The surface this binder covered on its target, a DUF1732 domain-containing protein from an Anaerolineae bacterium, was mostly helical, with threonines, valines and phenylalanines among charged and polar side chains. All structures and binding effects described here were computed, not measured.

Target sequence: MERNVKETVEETVGTVSLKIARLESELRLLSEKLQLSSAYPDYQAKLALQEASARFQLNRMLEVRDQFMRVC

Starting minibinder, 79 residues: SPVAIEARAALRVVNRLIRITRRRGDRRRYRRARRARRILQGILAQPDPSTDADIQRLDAALGVALEILRAVLMESAQQ

Here is the predicted structure of the unmutated complex.
């Protein structure tokens, strides 16, 4: 693998890893808010949609990172 | 915003890929890298998304751009 391609892969993995960490932190916060929001069903429904979107994006980014790790 | 920070980082990578693919005469990967650049520039053109729906839409667009980067880089790394 060319040196500049290898460096570019490493930089991209770093960016993907930042997004994964942010999504994991967001999911932890959403889980806590969902536990505390049972008395507010409209708010809880909005939180559930946010959780589903974040989970979907996290799964996509994990697959991206896994594919990069196969090259290394 | 976190989406904007991540989009700027990805744009630096995309600009490097555009240079690499242009220098190599790789028209297919060059066009794909330019498509990713258009997506990232569109994200950065929206200065402060104020609703959760807008933030999620931009974050999804960022994900698409990162998947394009993955595909171009994986094909380049396997040569």
């Amino acid at each position: 693998m060319e040196r500049n391609v290898k460096e570019t892969v490493e930089e991209t993995v770093g960016t993907v890893s930042l997004k994964i960490a942010r999504l994991e932190s967001e999911l932890r916060l959403l889980s806590e808010k969902l536990q505390l929001s049972s008395a507010y069903p409209d708010y809880q429904a909005k939180l559930a949609l946010q959780e589903a979107s974040a989970r979907f994006q996290l799964n996509r980014m994990l697959e991206v990172r896994d594919q990069f790790m196969r090259v290394c | 915003s976190p989406v904007a920070i991540e989009a700027r980082a990805a744009l630096r990578v995309v600009n490097r890929l555009i240079r690499i693919t242009r220098r190599r005469g790789d028209r297919r990967r060059y066009r794909r890298a330019r498509r990713a650049r258009r997506i990232l520039q569109g994200i950065l053109a929206q200065p402060d998304p104020s609703t959760d729906a807008d933030i999620q839409r931009l974050d999804a667009a960022l994900g698409v751009a990162l998947e394009i980067l993955r595909a171009v880089l994986m094909e380049s790394a396997q040569q």

## Round 1: R16Q+L66I

With R16Q+L66I in the binder, the predicted complex was less stable than with the starting design. The changes removed a positive charge from helix 1 and put a β-branched side chain into helix 3. Neither design had a reliable placement on the target, so contacts could not explain the drop.

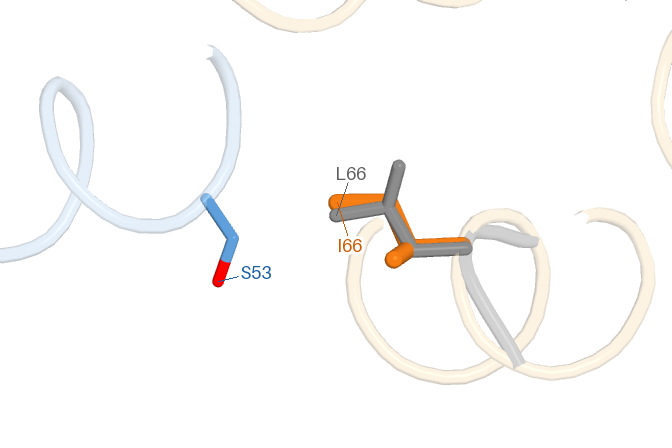
L66I near target Ser53, with the old binder overlaid on the new pose, the old side chain gray, the new one orange and target residues blue. Throughout, dashed lines are the polar contacts of just the one model drawn; the text goes by what most predictions agree on, which may be fewer bonds.

## Round 2: L69K

The L69K variant was predicted to bind more weakly than the start. Lysine put a charge where helix 3 had been hydrophobic, but the binding geometry stayed too uncertain to say what either residue touched.

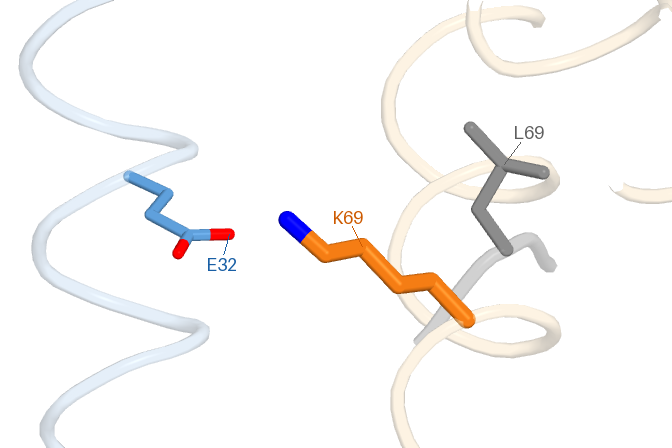
L69K and target Glu32, with the old binder overlaid on the new pose.

## Round 3: R16S+L17F

Introducing R16S+L17F lowered predicted binding. Helix 1 traded a long cation for a small hydroxyl group and gained an aromatic ring next door. Again there was no dependable interface to interpret.

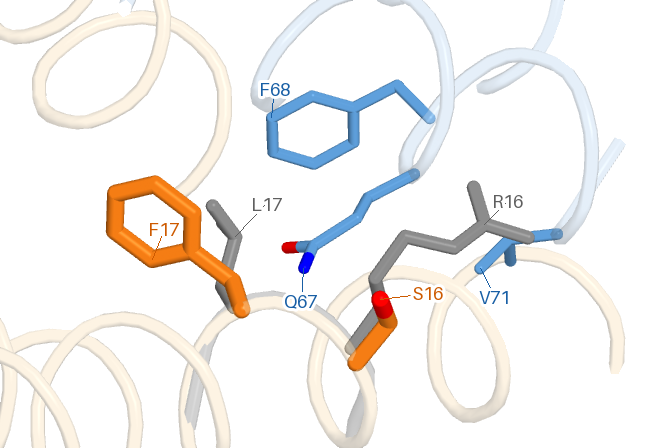
R16S+L17F and target Gln67, Phe68 and Val71, in the new pose.

## Round 4: V13T+R16E

The binder carrying V13T+R16E underperformed the start in modelled binding. Threonine kept valine's shape while adding polarity, and glutamate reversed the charge at position 16. The binder still had no well-defined position, leaving the cause open.

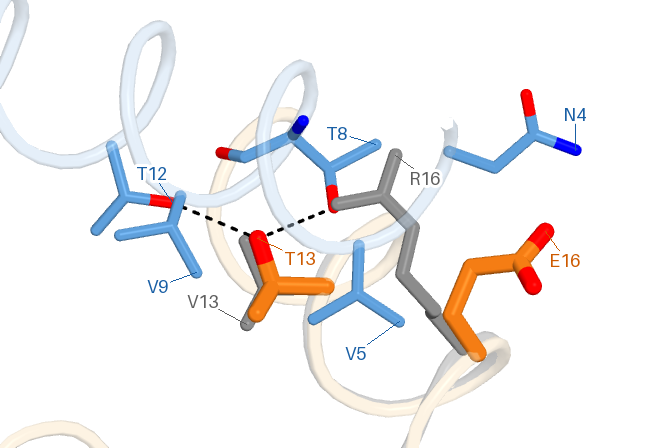
V13T+R16E and target Asn4, Val5, Thr8, Val9 and Thr12, in the new pose.

## Round 5: V13R+M74Y

Once the binder acquired V13R+M74Y, the computed complex was less stable. Two nonpolar residues, on helices 1 and 3, became larger and more polar, with no trustworthy contacts before or after. The starting design remained the current lead.

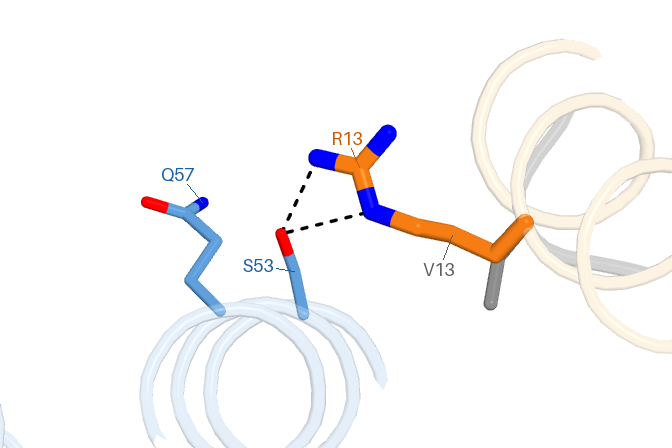
V13R and target Ser53 and Gln57, in the new pose.

## Round 6: G63F+Q78L

All told, the G63F+Q78L variant was predicted to bind far more strongly, and for the first time the binder had a well-defined place on the target. On helix 3, its new Phe63 lay against target Phe56, Gln57 and Arg60, while its Leu78 only grazed target Val71.

Glycine offers no side chain to bury and tends to destabilize helices, whereas a phenyl ring can rest against another ring and the aliphatic stems of glutamine and arginine. That made Phe63 the likelier contributor, although neither change was tried alone. Both were carried forward.

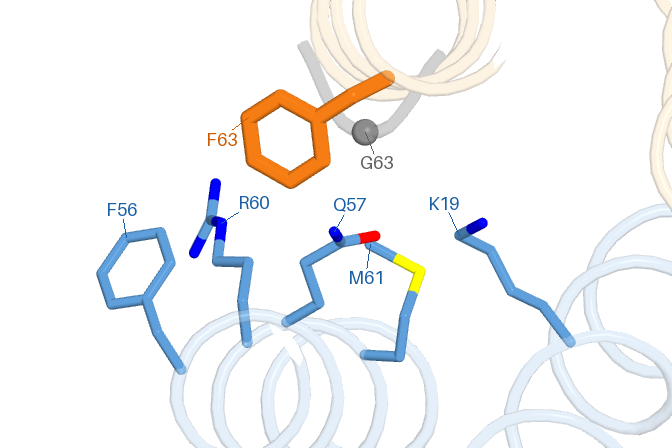
G63F with target Lys19, Phe56, Gln57, Arg60 and Met61.

## Round 7: A10L+R16M

Adding A10L+R16M to the current lead sharply lowered predicted binding. On helix 1, Arg16 had formed salt bridges with target Glu7 and Glu11 and a hydrogen bond to target Thr8, while Ala10 had just reached target Thr15. The variant could no longer be placed reliably. Methionine cannot form salt bridges, and leucine may have crowded the interface, so either could have been responsible.

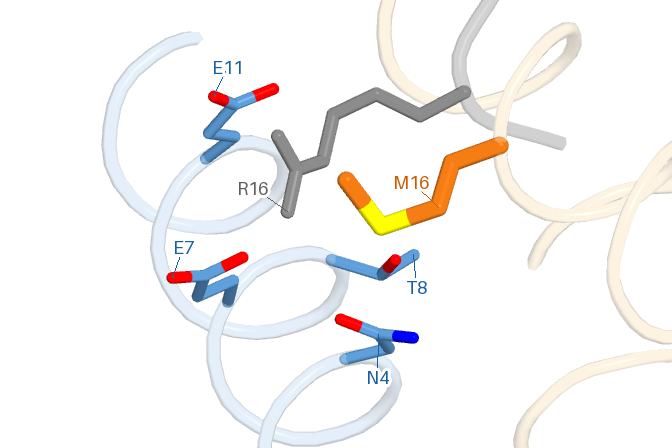
R16M with target Asn4, Glu7, Thr8 and Glu11.

## Round 8: R23L+D59Q

Carrying R23L+D59Q, the binder fell far short of the current lead in computed binding. Asp59 on helix 3 had paired with target Lys19 and Arg22 and hydrogen-bonded to target Gln57, whereas Arg23 on helix 1 had only brushed target Asn4. No clear binding mode survived. Losing an acid beside two basic residues was a plausible cause, though R23L could have contributed.

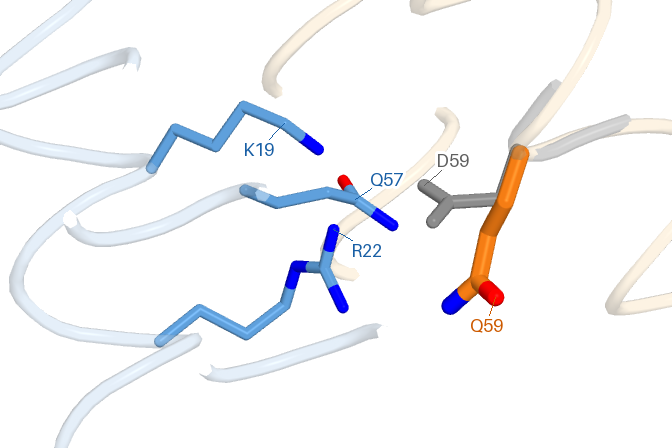
D59Q overlaid on the earlier pose, with target Lys19, Arg22 and Gln57.

## Round 9: I55R

With I55R, the complex was predicted to be more stable. Ile55 on helix 3 had made no consistent target contact, but the longer, charged arginine reached target Glu26 to form a salt bridge.

There were trade-offs. Arg55 sat near the like charge of target Arg22, and binder Asp59 lost its salt bridge to target Lys19 and its hydrogen bond to target Gln57. Binder Arg16 also went from hydrogen bonding with target Thr8 to resting against it. The new ion pair may have outweighed these costs, and I55R joined the current lead.

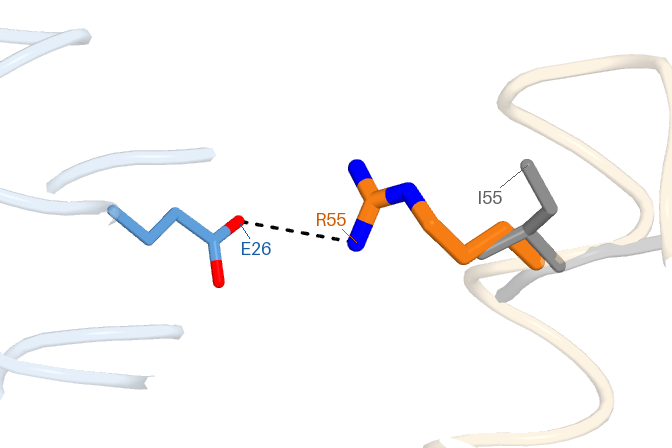
I55R with target Glu26.

## Round 10: I5T+R24Y

The I5T+R24Y variant bound far more weakly in the prediction. On helix 1, Arg24 had formed a salt bridge with target Glu2, which tyrosine merely skimmed, and Thr5 gave up isoleucine's light contact with target Leu18. Binder Glu6 also lost its salt bridge to target Lys19, and binder Ile20 came away from target Val5. This suggested that the pair loosened the helix's hold at both ends.

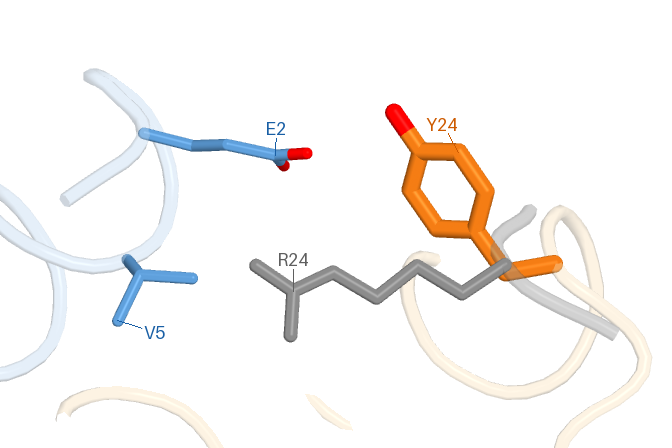
R24Y with target Glu2 and Val5.

## Round 11: A9L+L17F

Introducing A9L+L17F greatly reduced expected binding. On helix 1, Ala9 had sat against target Thr15 and Leu17 against target Thr8. With both enlarged, the binder's placement became uncertain, perhaps because the extra bulk held the helices apart.

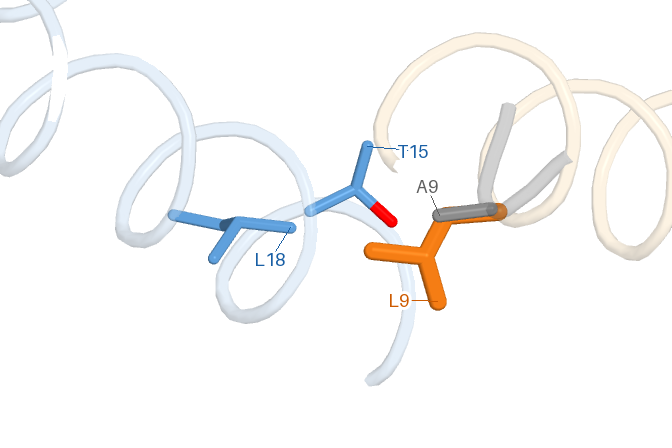
A9L overlaid on the earlier pose, with target Thr15 and Leu18.

## Round 12: A9R

The binder bearing A9R trailed the current lead by a wide margin in predicted binding. Alanine's methyl group had fitted against target Thr15, and with arginine there was no settled interface. Since variants with a large nonpolar and a large charged residue here had both lost, limited room seemed the simplest reading.

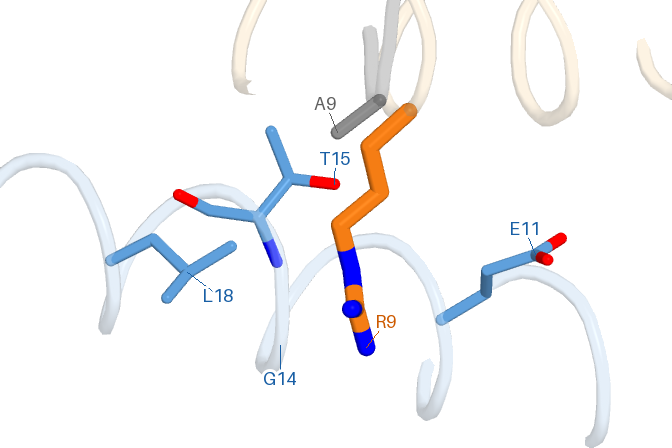
A9R with target Glu11, Gly14, Thr15 and Leu18.

## Round 13: L73Y

When the binder took on L73Y, the modelled complex became much less stable. Leu73 on helix 3 had nestled among target Thr8, Val9, Thr12 and Phe68, and the variant had no dependable binding mode. Either tyrosine's rigid ring or the cost of burying its hydroxyl could have explained this.

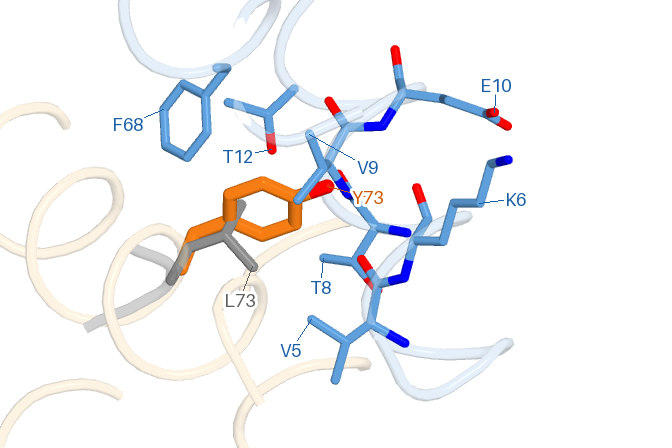
L73Y overlaid on the earlier pose, with target residues including Thr8, Val9, Thr12 and Phe68.

## Round 14: L73F

Overall, the L73F variant was expected to bind far more weakly. Leucine's fit against target Thr8, Val9, Thr12 and Phe68 again gave way to an uncertain placement. Phenylalanine is tyrosine without the hydroxyl, so the two results pointed to the ring's size or flat shape as the problem.

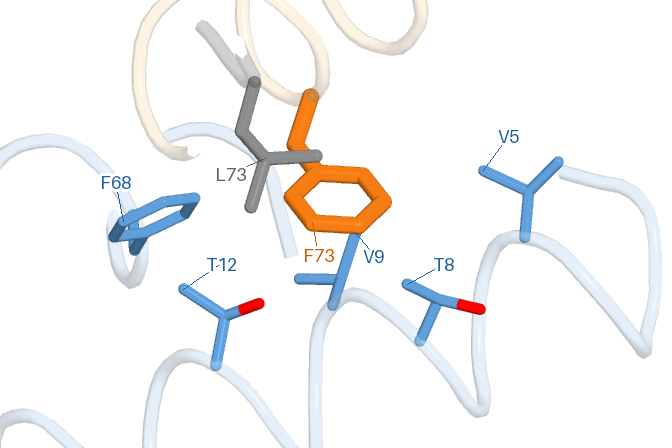
L73F with target Val5, Thr8, Val9, Thr12 and Phe68.

## Round 15: R12I

Introducing R12I cut predicted binding steeply. Arg12 on helix 1 had formed a salt bridge with target Glu11, and the isoleucine variant found no clear position on the target. A short, branched hydrocarbon offers neither charge nor reach, and probably suited this acidic patch poorly.

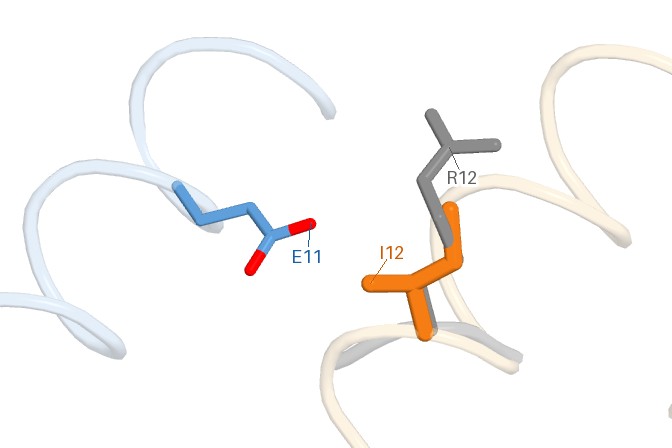
R12I overlaid on the earlier pose, with target Glu11.

## Round 16: R16Y

With R16Y, the binder greatly underperformed the current lead in computed binding. Its Arg16 had bridged target Glu7 and Glu11 while leaning on target Thr8, and no reliable interface remained with tyrosine. Every variant that replaced this arginine had lost, consistent with a need for positive charge, although only this round isolated the position.

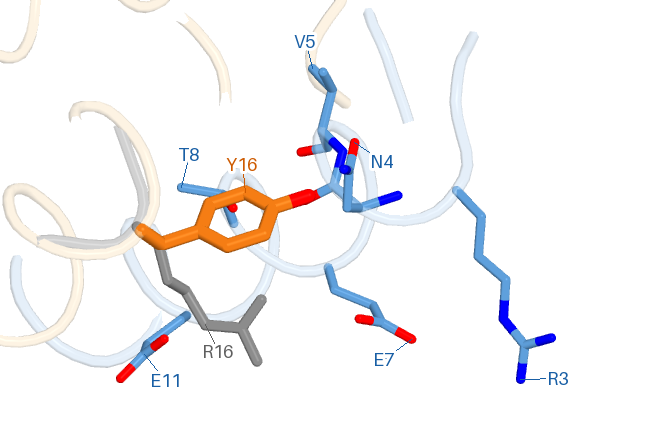
R16Y overlaid on the earlier pose, with target residues including Glu7, Thr8 and Glu11.

## Round 17: P2V+R70F

After the binder acquired P2V+R70F, the predicted complex was more stable. Arg70 on helix 3 had lain against target Val64 and Phe68, with its charge close to that of target Arg60. Phe70 kept the nonpolar contacts, removed the likely repulsion and also reached target Thr12, Val16 and Met61. On helix 1, Val2 rested on target Arg22 as proline had.

Elsewhere, binder Asp59 regained its hydrogen bond to target Gln57, binder Ala9 lost its packing against target Thr15, and binder Arg55 lost its salt bridge to target Glu26. Filling a hydrophobic patch with Phe70 was the likeliest source of the gain, but the changes were only tried together. Both were kept.

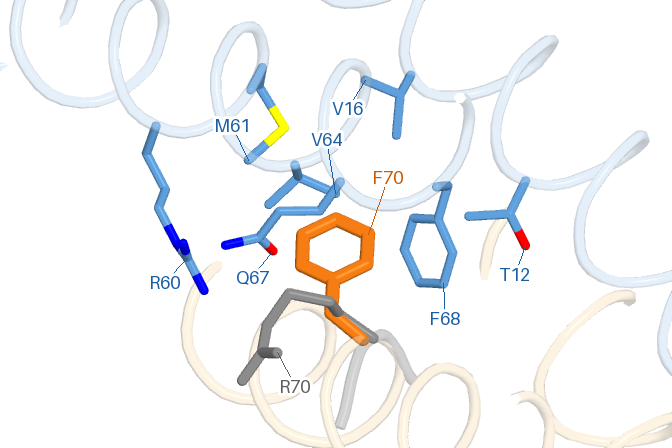
R70F with target Thr12, Val16, Arg60, Met61, Val64, Gln67 and Phe68.

## The resulting design

The best design carried P2V+I55R+G63F+R70F+Q78L. It had a confidently modelled interface and was predicted to bind far better than the start.

Final sequence: SVVAIEARAALRVVNRLIRITRRRGDRRRYRRARRARRILQGILAQPDPSTDADRQRLDAALFVALEILFAVLMESALQ

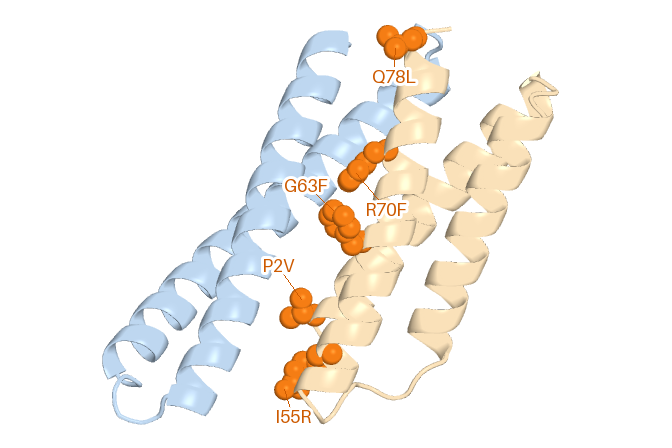
The whole final complex, with the target pale blue, the binder pale orange and side chains that differ from the start as orange spheres.

## What the predictions favored

The predictions favored a hydrophobic stripe along binder helix 3, shaped to each site. Phe63 lay on target Phe56, Gln57 and Arg60, and Phe70 covered the patch around target Val16, Met61, Val64 and Phe68, though each arrived with a second change. Binder position 73 preferred leucine to either aromatic tried, and binder Met74 extended the stripe to target Gln67, Phe68 and Val71.

Around that stripe, they favored complementary charges. On helix 1, Arg12 and Arg16 met the acidic patch of target Glu7 and Glu11, Arg23 and Arg24 paired with target Glu2, and Glu6 paired with target Lys19 and Arg22. On helix 3, Asp59 hydrogen-bonded to target Gln57, and the untested Asp52 and Glu67 paired with target Lys46 and Arg60, respectively. Arginine was preferred to isoleucine at binder position 55, although its salt bridge did not persist.

The predictions argued most directly against replacing binder Arg12 or Arg16 with neutral residues, putting a large side chain at position 9, or placing a ring at position 73. Removing the charges of binder Arg24 or Asp59 also looked risky, on the weaker evidence of paired changes.